Researcher: A lysine on a helix of our target, a Bacillota acylphosphatase, meets a glutamate, a methionine and a phenylalanine from the starting nanobody.

The target sequence is: MMKRVNIEIFGRVQGVGFRYYSTQKANKLNISGWVTNRIDGSVEIDAQGEEKSIEKFIEWTKSGPSYARVDNINIKEKEIKDLENHEFNIR

The starting binder is: EVQVVESGGGLVQPGGSLRLSCAASGFTDNRKNRVVAWYRQAPGNQHERVAIITNFSDTDYPDSVKGRFTISRDNAKNTGYLQMNSLKSEDTAVYYCARESVSRNGLTMRFYWGQGTQVTVSS

How do they fit together?

Modeller: The structures and binding outcomes here are all computed, not measured. Numbering is sequential along each chain, with no antibody scheme. That lysine is target K62. The binder's CDR3 pairs with the target strand from D71 to I75, CDR2 meets target E59, and framework R49 hydrogen-bonds to the target backbone from S63 to P65.

Researcher: Binder F56 rests on target E59, L107 on I75, and M109 on K62 and I73. Is the F56->D + L107->R + M109->E design a stronger binder?

Modeller: No, it is predicted to be far weaker, with no reliable pose. Charging three hydrophobic contacts probably costs packing, though their effects cannot be separated.

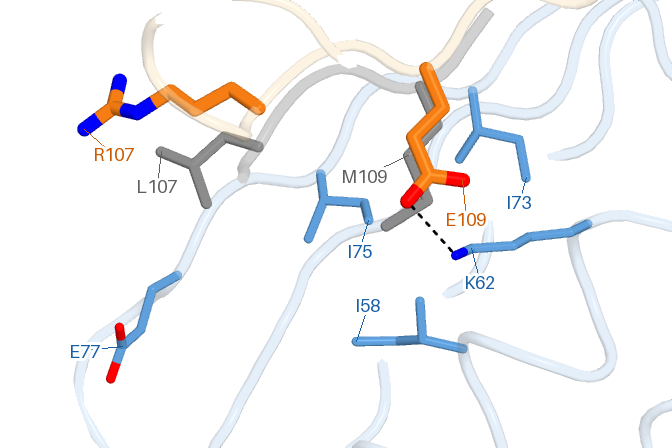
Binder M109->E + L107->R near target K62, I73 and I75, with old side chains gray, new ones orange and target residues blue. The close-ups each come from a single predicted structure, whose polar contacts are dashed; the discussion ignores those that don't recur across predictions.

Researcher: Binder N55 hydrogen-bonds to target E59, R110 grazes D71 and N72, and F111 lies against K62 and V70. How would affinity compare with N55->D + R110->L + F111->N?

Modeller: Predicted affinity is much lower than the incumbent's, and the placement is uncertain. An acid beside target E59 and the loss of the ring are both plausible causes.

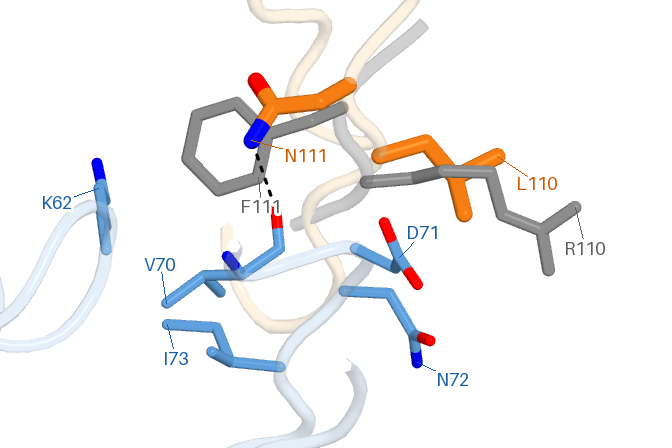
Binder F111->N + R110->L near target K62, V70, D71 and N72.

Researcher: Characterise E100->D + F111->D. Binder E100 forms a salt bridge with target K62, which F111 also touches.

Modeller: Modelled binding is severely impaired, with no dependable structure. The shorter acid may reach the lysine poorly, while aspartate at 111 offers little nonpolar surface.

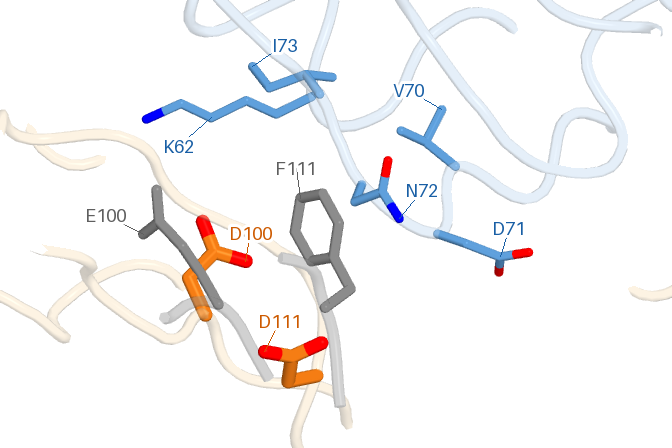
Binder F111->D + E100->D near target K62, V70 and D71.

Researcher: Does E100->Y + M109->Y + R110->K bind more strongly? It alters the salt bridge, the packing against target K62 and I73, and a glancing strand contact.

Modeller: No, it is predicted to be weaker. No clear pose emerges, so crowding by two tyrosines and loss of the charge pair are only possibilities.

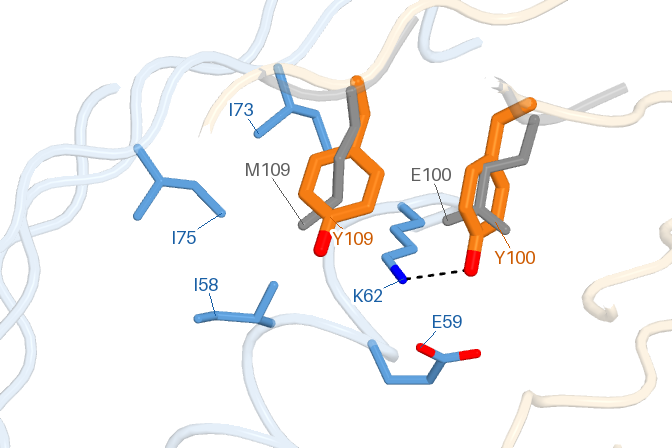
Binder M109->Y + E100->Y near target E59, K62 and I73.

Researcher: Imagine the incumbent with only V35->D + L107->F. Binder V35, in CDR1, brushes target E59 and K62, while L107 sits against I75.

Modeller: Expected affinity is lower, and the contacts are unresolved. Aspartate may be unwelcome near target E59, but the phenylalanine could also contribute.

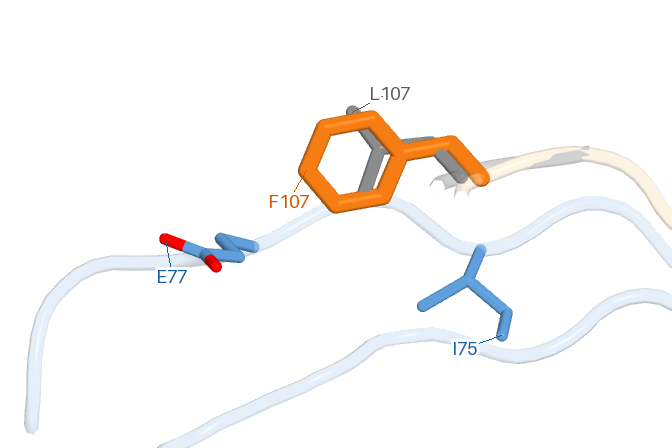
Binder L107->F beside target I75 and E77.

Researcher: What about L107->Y alone? The leucine both packs and pairs its backbone with target I75.

Modeller: Predicted binding is essentially unchanged. Tyrosine keeps both interactions and adds a hydrogen bond to target E77, which may merely replace bonds to water. The starting design remains the incumbent.

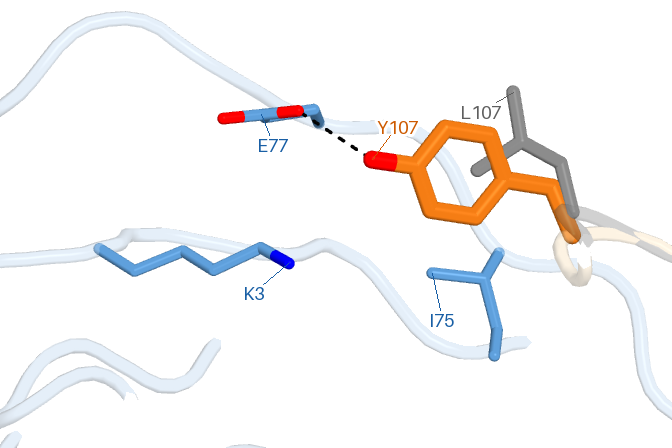
Binder L107->Y beside target K3, I75 and E77.

Researcher: Is F111->I a stronger binder? Besides touching target K62 and V70, the phenylalanine pairs its backbone with D71.

Modeller: No, it is computed to be far weaker and has no convincing pose. As a single mutation, it suggests that hydrophobicity is insufficient here: the site seems to need the ring's reach and flat face.

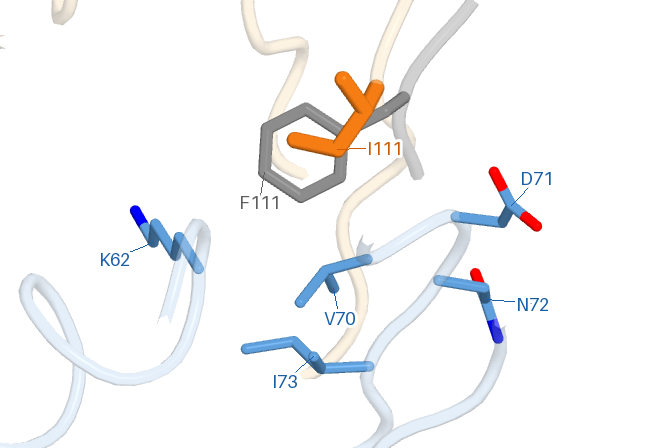
Binder F111->I beside target K62, V70 and D71.

Researcher: Suppose we take T54->Q + E100->A + R110->P. Binder T54 leans on target E59, E100 pairs with K62, and R110 skims the strand. How does affinity compare?

Modeller: It is much lower in the prediction, with no settled arrangement. Alanine cannot form the salt bridge, and proline may distort the pairing strand. The glutamine's share is unknown.

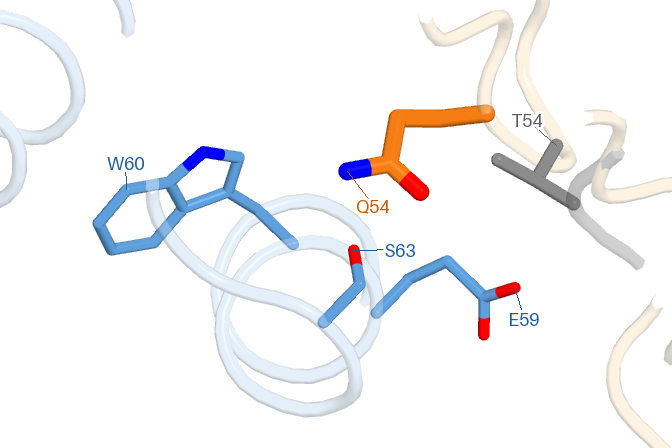
Binder T54->Q beside target E59, W60 and S63.

Researcher: Characterise E100->Y + L107->S + R110->L, which changes the partners of target K62 and I75 and the light touch on D71 and N72.

Modeller: Predicted binding is greatly impaired. Without a trustworthy pose, I can only infer that losing the salt bridge and leucine's nonpolar surface is costly.

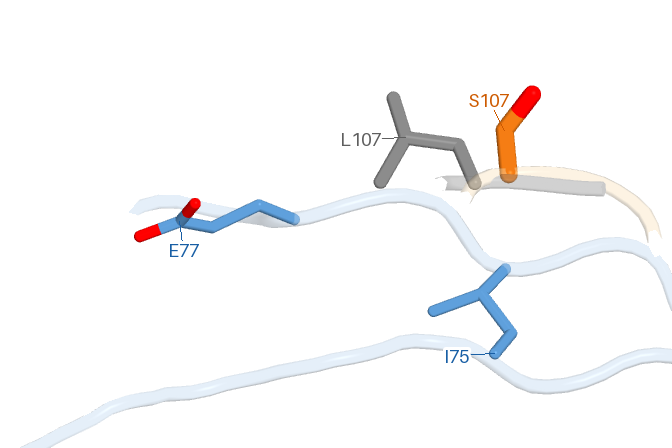
Binder L107->S beside target I75 and E77.

Researcher: Does L107->I, exchanging the leucine on target I75 for its isomer, strengthen binding?

Modeller: No, modelled binding is weaker, and the geometry is uncertain. Isoleucine branches closer to the backbone than leucine or the tolerated tyrosine, so shape may matter here.

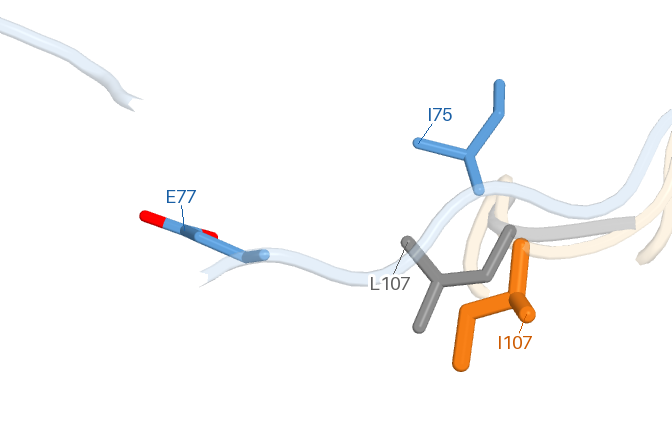
Binder L107->I beside target I75 and E77.

Researcher: Imagine only N55->S. This CDR2 asparagine presses against target E59 and hydrogen-bonds to it through both backbone and side chain. How would affinity compare?

Modeller: Predicted affinity is higher, making this the incumbent. Serine keeps both kinds of hydrogen bond without the packing, and the backbone of binder H47 gains a bond to target R12. A smaller donor may satisfy the glutamate with less crowding.

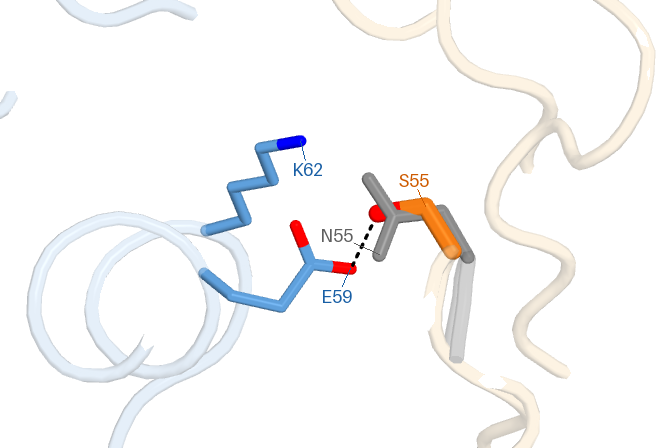
Binder N55->S beside target E59 and K62.

Researcher: How does F56->D + L107->Y + M109->I fare? Binder F56 touches target E59, L107 touches I75, and M109 now contacts I58, K62, I73 and I75.

Modeller: Computed binding improves, and all three mutations carry forward. Binder Y107 hydrogen-bonds to target K3 and lies against I75 and E77. Binder I109 retains contact with target K62 and I73, both backbone pairings survive, and D56 makes no lasting contact. Isoleucine's preference for strands may help, but no mutation can take sole credit.

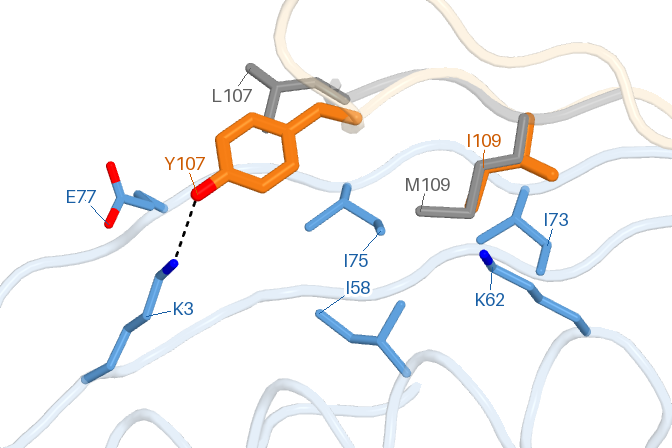
Binder M109->I + L107->Y near target K3, K62, I73, I75 and E77.

Researcher: Is F111->D stronger on this background? The ring currently covers target K62, V70 and D71.

Modeller: No, it is predicted to be far weaker, with no credible pose. Aspartate probably sacrifices the packing while bringing negative charge close to target D71.

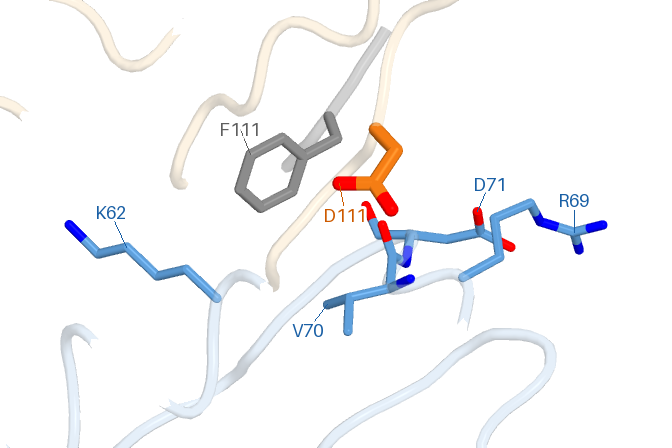
Binder F111->D, laid onto the earlier design's pose, beside target K62, R69, V70 and D71.

Researcher: Picture D29->F + D56->F, in CDR1 and CDR2. Neither binder aspartate touches the target consistently. What happens to affinity?

Modeller: It is predicted to rise, and this design becomes the incumbent. Binder F56 again rests on target E59, framework Q46 gains a hydrogen bond to target R12, and binder R31 no longer sits near the like-charged target K62. F29 makes no stable target contact, so any benefit from it would presumably come through loop shape. Either mutation could be responsible.

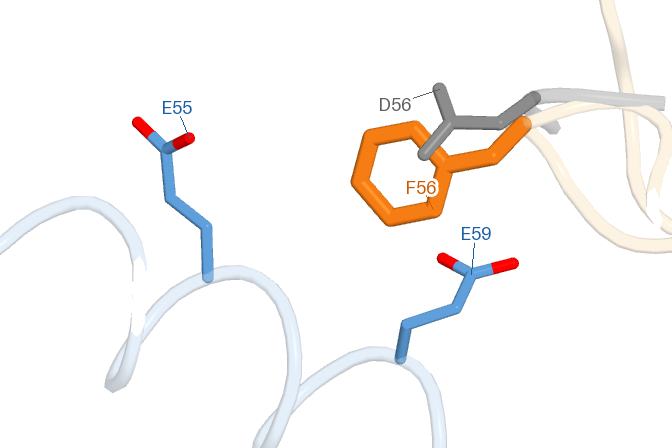
Binder D56->F beside target E55 and E59.

Researcher: Characterise E100->P, replacing the glutamate that lies against target K62 and pairs with its charge.

Modeller: Modelled binding is impaired. Proline has no persistent target contact, although the backbone of binder K32 gains a hydrogen bond to target K62. The lost salt bridge is a likely cause, and proline may also reshape CDR3.

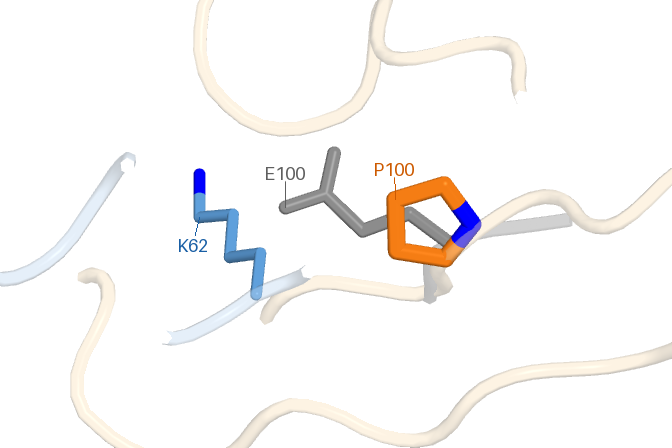
Binder E100->P beside target K62.

Researcher: Binder T54 sits against target E59. Is T54->R a stronger binder?

Modeller: No, it is expected to bind about as well, so threonine stays. Arginine still touches target E59 and adds a hydrogen bond to S63, while binder F56 reaches target K56. Restraining a long, flexible side chain may offset those gains.

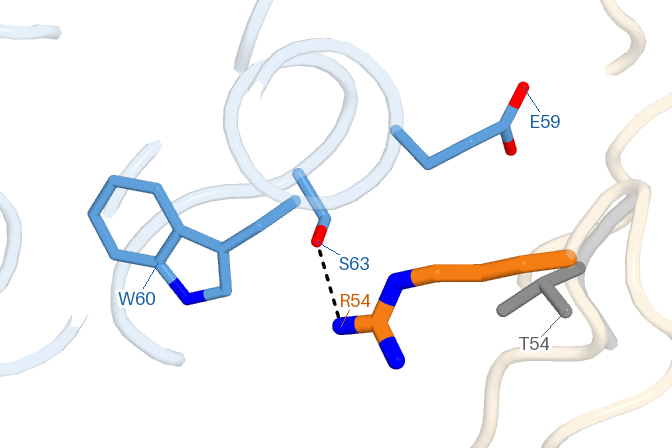
Binder T54->R beside target E59, W60 and S63.

Researcher: How would T54->N + I109->Y + R110->Y compare? In the incumbent, these positions touch target E59, I73 and N72, respectively.

Modeller: Predicted affinity is lower. Binder N54 still meets target E59, and Y109 spreads across K62, I73 and I75, but Y110 only skims the strand. Among other shifts, binder T108 gains a hydrogen bond to target N74, while Y107 loses one to target E77 and Q46 loses packing against target R12. The added bulk may displace neighbouring interactions, though the contacts do not clearly explain the result.

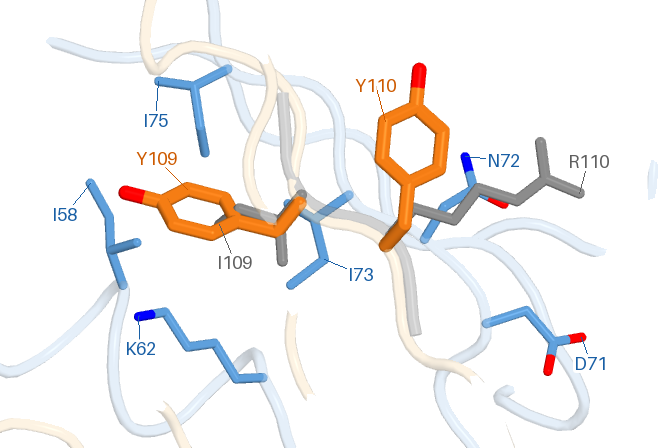
Binder I109->Y + R110->Y near target K62, N72, I73 and I75.

Researcher: Characterise I52->S + T108->Y + F111->V. Binder I52 grazes target S63, T108 brushes I73 and N74, and F111 covers K62, V70 and D71.

Modeller: Computed binding is severely impaired. Binder S52 has no steady partner, and Y108 lies against target N72 and N74. V111 keeps the backbone bond to target D71 but loses the ring's packing, and binder Q46, T54 and R110 also lose contacts. Removing the ring is the likeliest cause, given the single mutations at 111.

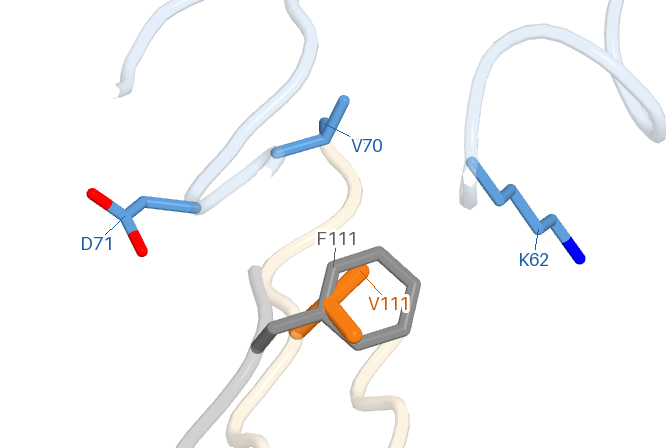
Binder F111->V beside target K62, V70 and D71.

Researcher: Which design is best overall?

Modeller: The incumbent, carrying D29->F + N55->S + L107->Y + M109->I, with phenylalanine at 56 as in the start. It is predicted to bind far better than the starting design, and its interface is modelled with confidence.

Its sequence is: EVQVVESGGGLVQPGGSLRLSCAASGFTFNRKNRVVAWYRQAPGNQHERVAIITSFSDTDYPDSVKGRFTISRDNAKNTGYLQMNSLKSEDTAVYYCARESVSRNGYTIRFYWGQGTQVTVSS

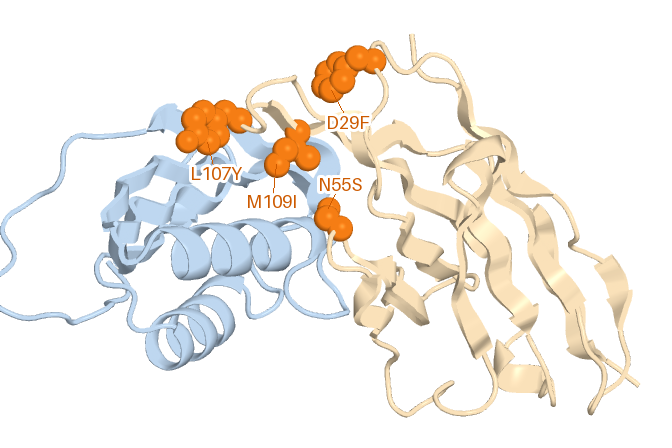
The whole final complex, with the target pale blue, the binder pale orange and side chains that differ from the start as orange spheres.

Researcher: What does this target want from a binder?

Modeller: The predictions favor a CDR3 strand whose positions 107, 109 and 111 pair with the backbone of target I75, I73 and D71. The clearest preference is phenylalanine at 111, against target K62 and V70. Leucine or tyrosine suits 107, the best design has isoleucine at 109, and glutamate at 100 supplies a counter-charge for target K62.

Around target E59, they favor a small hydrogen-bond donor at binder 55, flanked in the best design by T54 and F56, with arginine tolerated at 54. The framework contributes too, although these positions are not varied: binder R49 holds the target backbone from S63 to S66, while binder Q46, E48 and W113 meet target R12, Y67 and R69, respectively.

They disfavor trading the ring at 111 for a smaller aliphatic or polar side chain, isoleucine at 107 and proline at 100. Glutamate or tyrosine at 109 is also suspect, though each appears only alongside other mutations. An extra hydrogen bond does not by itself promise higher predicted affinity, so preserve the backbone pairing and close packing first.